User: The target is an Ig-like domain-containing protein from Neisseriaceae, and the binder is a nanobody.
Target sequence: MKKALFLALCGLFAAAAHAGCTESGQQCVHYKNGNVAGEGACSVKKCQTPTGSSLSWKQKNGPAVSVETDAKSGKTLVNKKPGGQVKNGNAASMGLTCYAADANKNEQFCATSY
Starting binder sequence: EVQLVESGGGLVQPGGSLRLSCAASGYTVSDYDMGWYRQAPGKGREFVAAIFYSGSTHYADSVKGRFTISRDNSKNTVYLQMNSLRAEDTAVYYCAAGSRSIYGESYWGQGTQVTVSS

Folding the sequences together gives this model.
Amino acid sequence: MKKALFLALCGLFAAAAHAGCTESGQQCVHYKNGNVAGEGACSVKKCQTPTGSSLSWKQKNGPAVSVETDAKSGKTLVNKKPGGQVKNGNAASMGLTCYAADANKNEQFCATSY
Amino acid sequence: EVQLVESGGGLVQPGGSLRLSCAASGYTVSDYDMGWYRQAPGKGREFVAAIFYSGSTHYADSVKGRFTISRDNSKNTVYLQMNSLRAEDTAVYYCAAGSRSIYGESYWGQGTQVTVSS
């Protein structure tokens, strides 16, 4: 039956929709040893689920970046290490939000927020 | 010593245009990241546009396609061309300069008023 097949496809689309993810063109800056090591256009993927949230992008000519926050614990991982959002007044004045691992605040991964 | 001075604000009708200038002294605009922020009455400060050291630009979604940031290194000045102005663009506009080190100082101007009103 066409309707039964359509309902099954709708179920698959609903499951595959991965609700809570968006992707947008931004500007990204990588700080290494406290200085800008790279900057450029990036595609930032932002996901929100009941279990947590994530941001990810590929730094132009640089590392892949992930920022993951667990909804239950509130803990944030930056590239799979304990970390979070950090203050960077110079980046903030350009509309950037910056993240770092707790162990190395001199390496920061920043993206413009929309 | 380091100063950013905004100018070019004023009263304009909806659909009009203004060009804001941010003249810098005490440092060179082409060596830094430069940006524009705005603050409407009763609201928080909102990012508008940035021009990075590399020359790459970024715009808030609310102004994209209407506003253009640029710099003129010979005049040590950054501009914000604002076209198709709307009432919601009414705000004090601030110029900002960011160091390319997390330890460097950032600088802000005093602002220039833009009012879009019939």
Structures and binding verdicts alike are computed, each verdict resting on a predicted score for the interface, and nothing here has been measured. Round 1 puts arginine in place of Ala50, arginine in place of Ser56 and asparagine in place of Thr57. Say whether this set raises predicted binding.

Advisor: Numbering runs straight along each chain. All three positions are in the binder's CDR2. Ala50 packs against the target's Met94, while Ser56 and Thr57 only brush its Gln27. The set doesn't raise predicted binding; it lowers it by a wide margin, so the starting design remains the current lead. The model gives no dependable placement for the new side chains, so there are no contacts to read. One likely factor is the large, charged arginine at 50, where a small side chain had sat against greasy Met94.

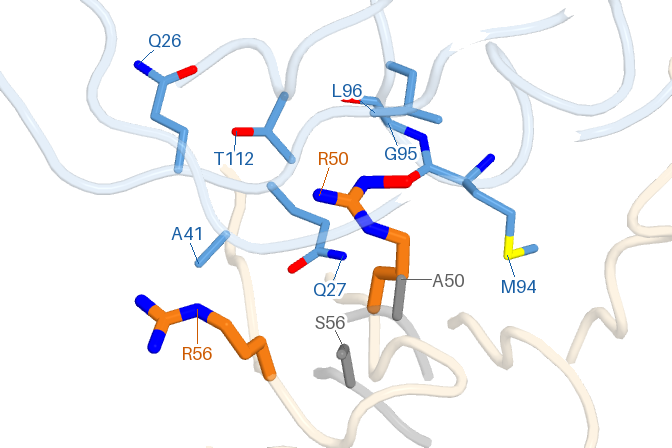
Arginine in place of Ala50 and of Ser56, with the old side chains gray, the new ones orange and target residues including Gln27, Met94 and Leu96 blue. Each close-up shows one of several predicted models, with close polar atoms joined by dashes; a bond that most other predictions lack is treated as absent in the text.

User: Round 2 combines leucine in place of Phe52, aspartate in place of Ser56 and alanine in place of Ser106. Does that do anything to predicted binding at all?

Advisor: In CDR2, Phe52 packs on the target's Gln27, Val29, Met94 and Leu96, and Ser56 grazes Gln27. In CDR3, Ser106 packs on Asn90 and hydrogen-bonds to it through its backbone. Yes, the set is predicted to weaken binding, and it is dropped. Leu52 now packs on only Met94 and Glu39, Asp56 makes slight contacts, and Ala106 keeps just the backbone bond. The smaller side chain at 52 probably covers less of the greasy patch, though the three mutations can't be separated.

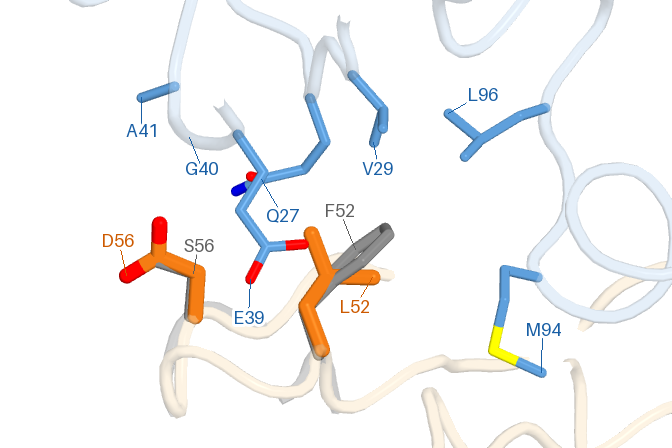
Leucine in place of Phe52 and aspartate in place of Ser56, near the target's Gln27, Val29, Glu39, Met94 and Leu96.

User: Round 3 has glutamate in place of Asp33, glycine in place of Ala97, leucine in place of Glu105 and tryptophan in place of Ser106. After these, is the binder predicted to attach better than before?

Advisor: Asp33, in CDR1, packs on the target's Met94 but sits near Glu39, which carries the same negative charge. The rest are in CDR3: Ala97 and Glu105 touch the target lightly, and Ser106 contacts Asn90. No, it is predicted to attach far less well, and the lead is unchanged. No new contact can be trusted in this model. Tryptophan's bulk in place of a small serine is a plausible cause, but the other three mutations may share the blame.

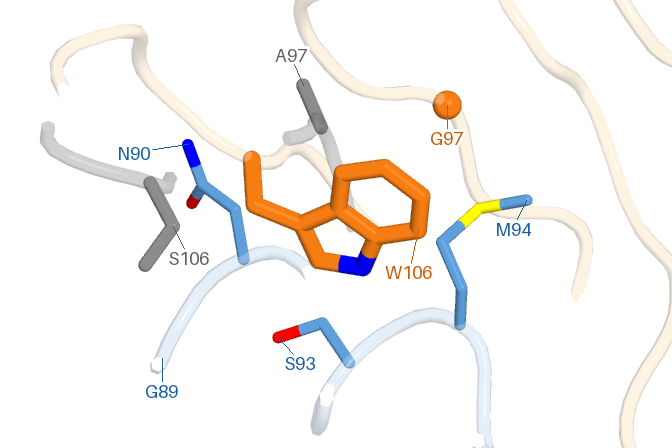
Tryptophan in place of Ser106 and glycine in place of Ala97, near the target's Gly89, Asn90, Ser93 and Met94.

User: Round 4 is a single mutation, tyrosine in place of Gly98. Rate it on predicted binding: helps, hurts, or neutral?

Advisor: Gly98 is in CDR3 and lightly touches the target's Asn90, Ser93 and Met94. The mutation hurts, and by a large predicted margin, so Gly98 stays. Tyr98 actually packs on all three of those residues. Elsewhere, though, the binder's Tyr37 loses its hydrogen bond to the backbone of Ala92, Tyr103 loses its bond to Asn106, and Ser106 loses its backbone bond to Asn90. The likely reading is that the bulky ring makes its own contacts at its neighbours' expense.

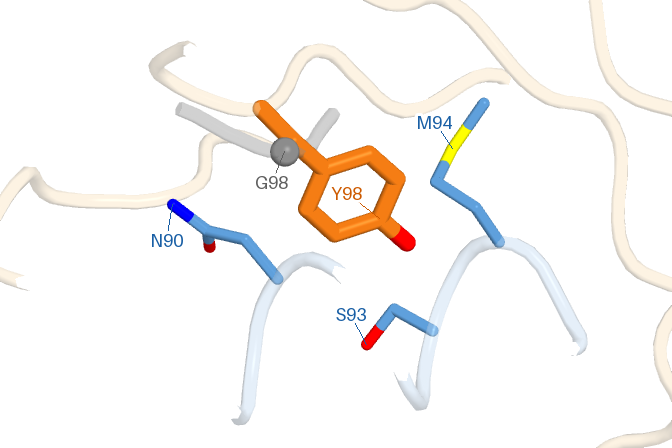
Tyrosine in place of Gly98, near the target's Asn90, Ser93 and Met94.

User: Round 5 brings tyrosine in place of Asp33, serine in place of Gly35, arginine in place of Phe52 and methionine in place of Ser99. Say whether the set raises predicted binding.

Advisor: In CDR1, Asp33 packs on the target's Met94 near Glu39, and Gly35 just reaches Met94. Phe52 covers Gln27, Val29, Met94 and Leu96, and Ser99, in CDR3, gives Asn90 a backbone hydrogen bond. It doesn't; predicted binding falls sharply and the lead holds. The modelled pose is too uncertain to yield contacts. Putting a charged arginine where Phe52 met greasy residues probably contributes, but nothing here isolates it.

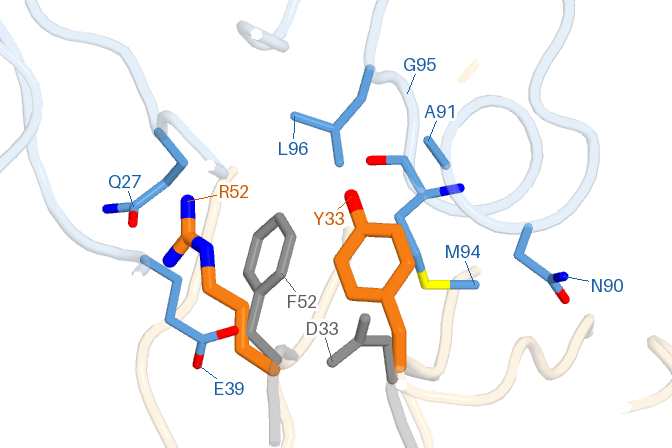
Arginine in place of Phe52 and tyrosine in place of Asp33, laid onto the earlier design's pose near the target's Gln27, Glu39, Met94 and Leu96.

User: Round 6 returns to position 98 with serine in place of Gly98. Does it do anything to predicted binding at all?

Advisor: Gly98 still has only its light contacts with the target's Asn90, Ser93 and Met94. Not really; the mutation is predicted to be neutral and isn't adopted. Ser98 packs on Asn90 and Met94, and its side chain hydrogen-bonds to Ser93 and to the backbone of Asn90. The binder's Ile102 also trades packing on Asn88 for packing on Asn106. Why the extra bonds bring no gain isn't clear from the contacts, but a small side chain is evidently tolerated in the model where tyrosine was not.

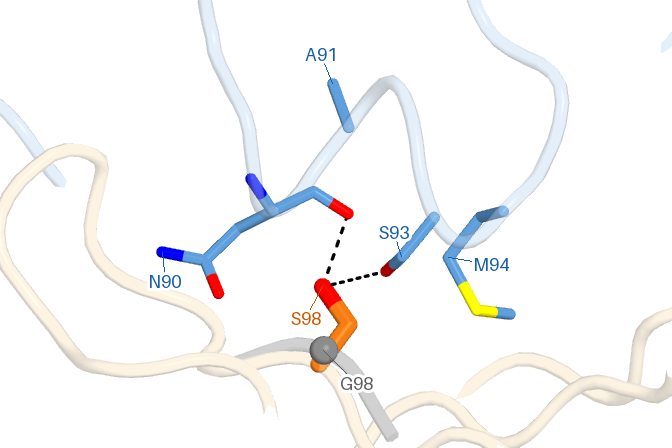
Serine in place of Gly98, near the target's Asn90, Ala91, Ser93 and Met94.

User: Round 7 is valine in place of Thr57. Is the binder predicted to attach better than before?

Advisor: Thr57, at the edge of CDR2, only grazes the target's Gln27. No, about as before, so threonine stays. Val57 forms a hydrogen bond to Gln27, but through its backbone, not the new side chain. The side chain itself probably matters little because it has so little contact with the target.

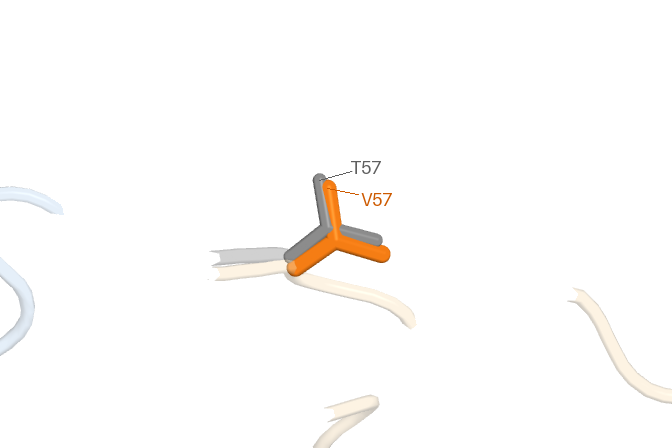
Valine in place of Thr57, with no target residue close enough to be drawn.

User: Round 8 puts glutamine in place of Asp33. Rate it on predicted binding: helps, hurts, or neutral?

Advisor: Asp33 packs on the target's Met94, with its negative charge close to that of Glu39. The mutation helps, by a clear predicted margin, and the design with Gln33 becomes the current lead. Gln33 keeps the packing on Met94. In CDR3, Ala96 now packs on Ser93, and Gly98 gains a backbone hydrogen bond to it. Removing a like charge from beside Glu39 is a reasonable explanation, though it remains an inference.

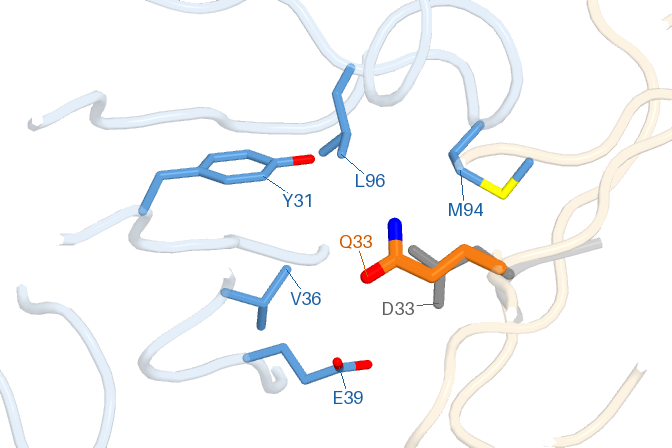
Glutamine in place of Asp33, near the target's Tyr31, Val36, Glu39, Met94 and Leu96.

User: Round 9 adds three CDR3 mutations to that lead: alanine in place of Gly98, arginine in place of Ser99 and proline in place of Ser106. Say whether they raise predicted binding.

Advisor: Before the change, Gly98 has its backbone bond to the target's Ser93, Ser99 has one to Asn90, and Ser106 bonds to Asn90 by its backbone and packs on it. They do raise it, clearly, and all three are carried forward. Ala98 packs on Asn90 and Met94, Arg99 adds packing on Asn90 to its backbone bond, and Pro106 packs on Gly89, Asn90 and Ser93. Against that, Tyr37 loses a bond to the backbone of Gly95, and His58 loses its packing on Gln26 and Gln27. Fuller packing around Asn90 probably helps, but the credit belongs to the set.

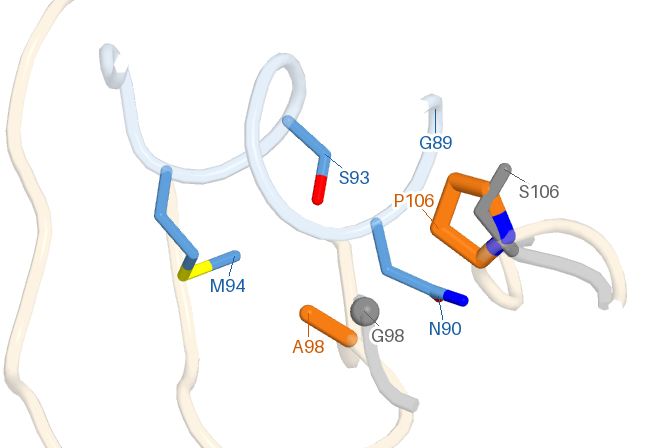
Proline in place of Ser106 and alanine in place of Gly98, near the target's Gly89, Asn90, Ser93 and Met94.

User: Round 10 tries asparagine in place of Phe52, lysine in place of Arg99 and asparagine in place of Pro106. Does this do anything to predicted binding at all?

Advisor: In the current lead, Phe52 packs on the target's Gln27, Val29, Met94, Leu96 and Thr112. Arg99 packs on Asn90 and holds a backbone bond to it, and Pro106 packs on Gly89, Asn90 and Ser93. Yes, it weakens it greatly by prediction, and all three mutations are rejected. The new contacts can't be read with any confidence. Swapping a large greasy ring for small, polar asparagine at 52 is a likely contributor, not a proven one.

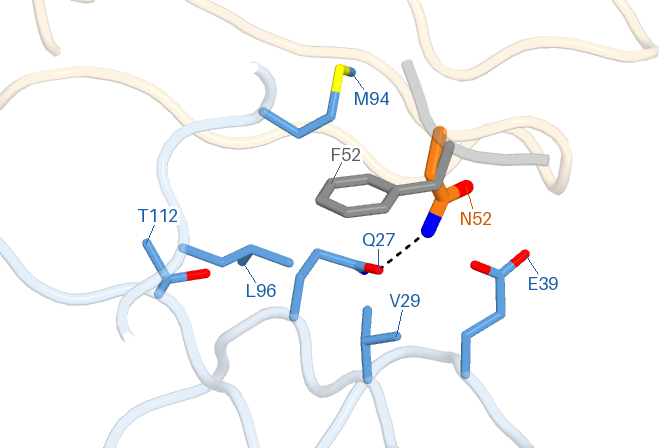
Asparagine in place of Phe52, near the target's Gln27, Val29, Met94, Leu96 and Thr112.

User: Round 11 is tyrosine in place of His58. Is the binder predicted to attach better than before?

Advisor: His58, in CDR2, now packs only on the target's Thr112. No, about as before, and histidine is kept. Tyr58 retains that packing and adds a side-chain hydrogen bond to the backbone of Ser113. The contacts don't show why the added bond makes no difference.

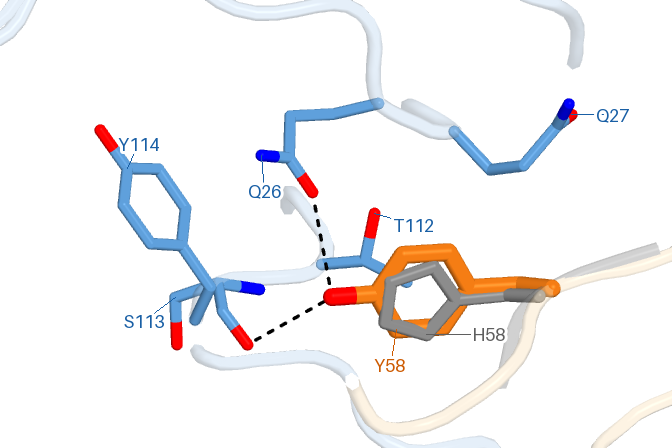
Tyrosine in place of His58, near the target's Gln26, Gln27, Thr112 and Ser113.

User: Round 12 is threonine in place of Ser101. Rate it on predicted binding: helps, hurts, or neutral?

Advisor: Ser101, in CDR3, packs on the target's Asn35 and hydrogen-bonds to Asn90 through its backbone. Neutral, so serine remains in the lead. Thr101 gives up the packing on Asn35 but keeps the backbone bond. The two side chains are both small and carry a hydroxyl, which probably explains the similar result.

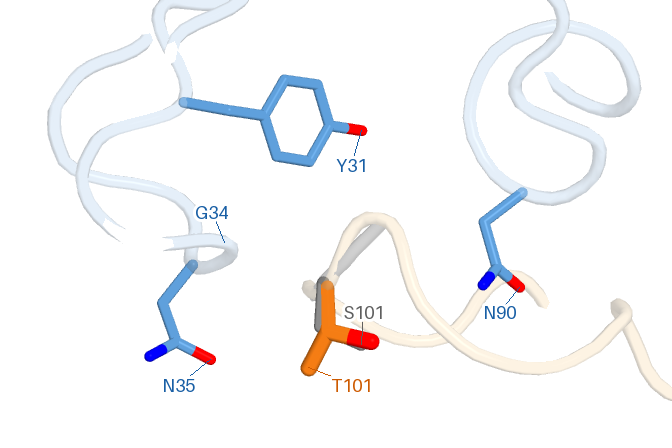
Threonine in place of Ser101, near the target's Tyr31, Gly34, Asn35 and Asn90.

User: Round 13 brings that threonine back in a set: aspartate in place of Gln33, alanine in place of Gly35, threonine in place of Ser101 and serine in place of Pro106. Say whether the set raises predicted binding.

Advisor: Gln33 packs on the target's Met94, and Gly35 lightly touches Ser93 and Met94. Ser101 has its Asn35 packing and Asn90 backbone bond, while Pro106 packs on Gly89, Asn90 and Ser93. It does, clearly, and all four mutations enter the current lead. Asp33 packs on Met94 but is again near Glu39's like charge, Ala35 touches lightly, and Thr101 keeps its backbone bond. Ser106 now hydrogen-bonds through its side chain to Asn90 and Ser93. Tyr37 gains a bond to the backbone of Ser93 and Thr57 a backbone bond to Gln27, while Trp108 loses its packing on Ser93. The new polar bonds may outweigh the returning charge clash, but no single mutation can claim the gain.

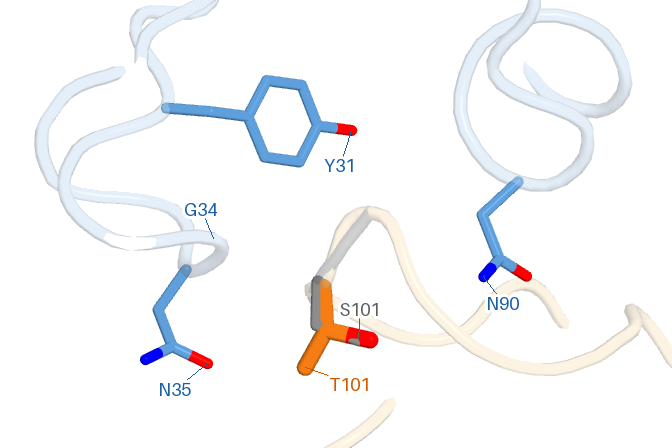
Threonine in place of Ser101, in the round 13 set, near the target's Tyr31, Gly34, Asn35 and Asn90.

User: Round 14 has serine in place of Asp33, tryptophan in place of Ser54, serine in place of Tyr103 and alanine in place of Ser106. Does it do anything to predicted binding at all?

Advisor: Asp33 packs on the target's Met94 near Glu39. Ser54, in CDR2, packs on Glu39 and hydrogen-bonds to it through both backbone and side chain. In CDR3, Tyr103 packs on Gly34, bonds to Asn106 and gives Asn90 a backbone bond, while Ser106 bonds to Asn90 and Ser93. Yes, it is predicted to weaken binding, and the set is dropped. Trp54 packs on Val29, Glu39 and Gly40 and bonds to Gln27, but both Ser54 bonds to Glu39 are gone, as is Arg100's salt bridge there. Tyr53 does gain a bond to Glu39. Ser33 still packs on Met94, and Ser103 and Ala106 keep only backbone bonds to Asn90. Fewer polar partners for charged Glu39 may be part of the cause.

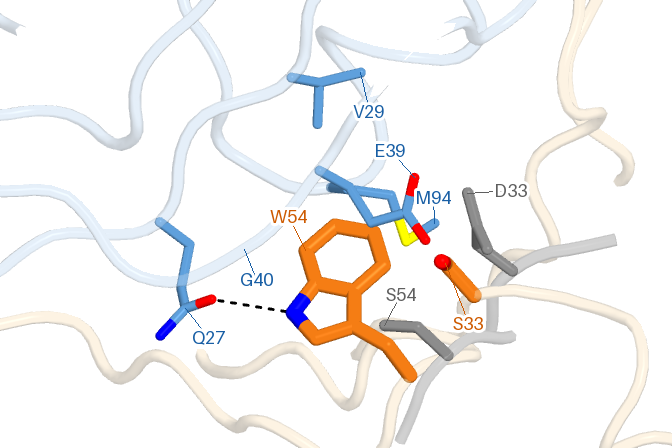
Tryptophan in place of Ser54 and serine in place of Asp33, near the target's Gln27, Val29, Glu39, Gly40 and Met94.

User: Round 15 is tyrosine alone in place of Thr101. Is the binder predicted to attach better than before?

Advisor: Thr101 offers the target's Asn90 a backbone hydrogen bond. No, it is predicted to attach less well, and threonine stays. Tyr101 keeps that bond and packs on Gly34 and Asn35, yet Arg99 loses its packing on Asn90, Ile102 on Asn88 and Tyr103 on Gly34. The larger side chain probably disturbs its neighbours.

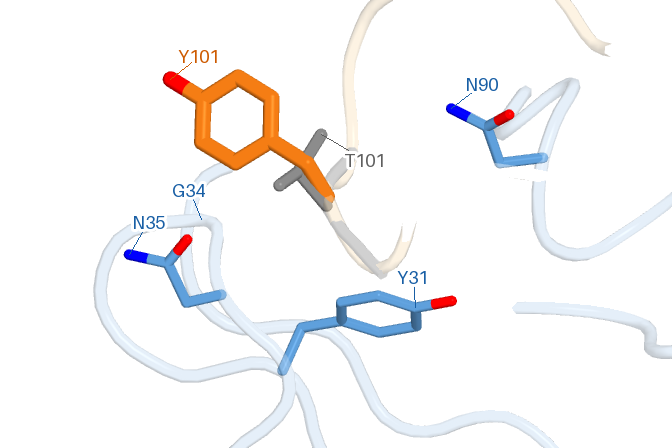
Tyrosine in place of Thr101, near the target's Tyr31, Gly34, Asn35 and Asn90.

User: Round 16 combines tyrosine in place of Phe52, arginine in place of His58, glycine in place of Ala98 and tyrosine in place of Glu105. Rate it on predicted binding: helps, hurts, or neutral?

Advisor: Phe52 packs on the target's Gln27, Val29, Glu39, Met94 and Leu96; His58 packs on Thr112, Ala98 on Asn90 and Met94, and Glu105 grazes Asn90. Hurts, by a large predicted margin, and none is kept. Tyr52 packs only on Gln27 and bonds to the backbone of Met94. Arg58 packs on Gln26 and Gln27 and bonds to the backbone of Gly25, while Gly98 and Tyr105 touch lightly. Ala50 loses Met94, and Ser54 loses both bonds to Glu39. Less greasy contact around position 52 is one probable reason among several.

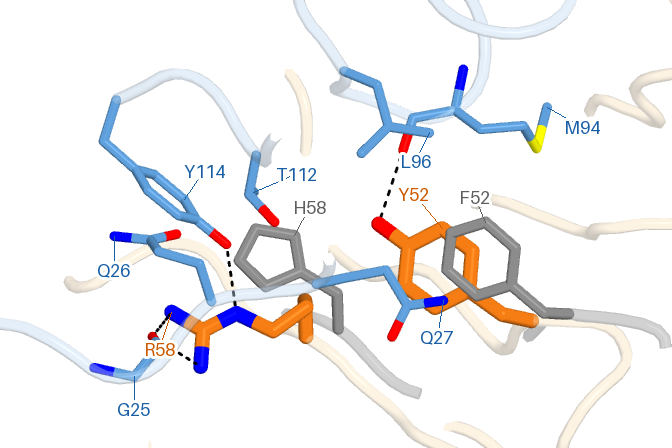
Tyrosine in place of Phe52 and arginine in place of His58, near the target's Gly25, Gln26, Gln27, Met94 and Thr112.

User: Round 17 puts isoleucine in place of Tyr53, arginine in place of Thr57 and glutamate in place of Thr101. Say whether this raises predicted binding.

Advisor: Tyr53 grazes the target's Glu39, Thr57 has its backbone bond to Gln27, and Thr101 has one to Asn90. It doesn't; it lowers it, and the lead is unchanged. Ile53 still only grazes Glu39, Arg57 loses the backbone bond, and Glu101 keeps its own. Tyr103 also loses its packing on Gly34. These modest losses don't fully explain the drop, and the mutations can't be told apart.

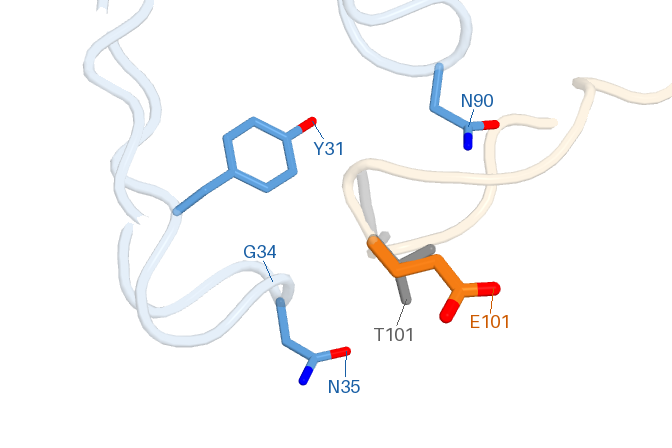
Glutamate in place of Thr101, near the target's Tyr31, Gly34, Asn35 and Asn90.

User: Round 18 has leucine in place of Thr101, tyrosine in place of Ile102 and histidine in place of Gly104. Does it do anything to predicted binding at all?

Advisor: Thr101 and Gly104 each give the target's Asn90 a backbone bond. Ile102 packs on Tyr31, Gly34, Asn88, Asn106 and Gln108, and pairs backbone to backbone with Gly34. Yes, it weakens it severely by prediction, and the set is rejected. No reliable contacts emerge from the model. Three larger side chains in such a closely engaged stretch may simply not fit, though which one matters most is unknown.

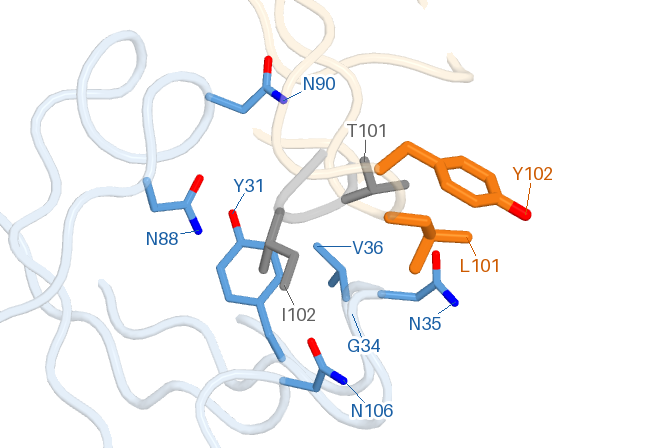
Tyrosine in place of Ile102 and leucine in place of Thr101, laid onto the earlier design's pose near the target's Tyr31, Gly34, Asn35, Asn88 and Asn90.

User: Which design is the overall best, and how does it compare with the start?

Advisor: It is the lead from round 13, predicted to bind far better than the start. It differs by alanine at 35 and 98, arginine at 99 and threonine at 101; positions 33 and 106 are back to their original aspartate and serine.
Final binder sequence: EVQLVESGGGLVQPGGSLRLSCAASGYTVSDYDMAWYRQAPGKGREFVAAIFYSGSTHYADSVKGRFTISRDNSKNTVYLQMNSLRAEDTAVYYCAAARRTIYGESYWGQGTQVTVSS

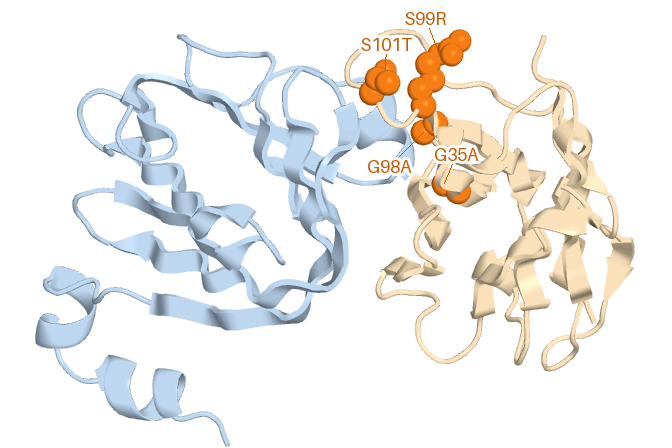
The whole final complex, with the target pale blue, the binder pale orange and the side chains that differ from the start as orange spheres.

User: So what does this target want from a binder?

Advisor: The predictions favor a large, greasy aromatic at 52, where Phe52 covers Val29, Met94 and Leu96. Leucine, arginine, asparagine and tyrosine there all came in losing sets, so the case is consistent but not isolated. Small Ala50 beside it also suits Met94.

The target's Glu39 favors polar or positive partners: Ser54 bonds to it, and Arg100, never varied, forms a salt bridge. Position 33 is unsettled. Glutamine alone helped, yet aspartate returned within a winning set.

In CDR3, keep 98 small: serine was neutral and alanine joined a winning set, but tyrosine alone hurt badly. At 101, serine and threonine were interchangeable when tested alone, while tyrosine hurt. Ile102 fills a pocket of contacts around Gly34, and the backbones of 99, 101, 103 and 104 all bond to Asn90, so bulky changes along this stretch look risky. Arginine at 99 and serine or proline at 106 appeared in winning sets, without separate proof.

Positions 57 and 58 look more forgiving, since valine and tyrosine there changed little, though arginine at either came only in losing sets. Above all, the predictions favor protecting the existing network: a new side chain can gain contacts of its own and still cost more among its neighbours.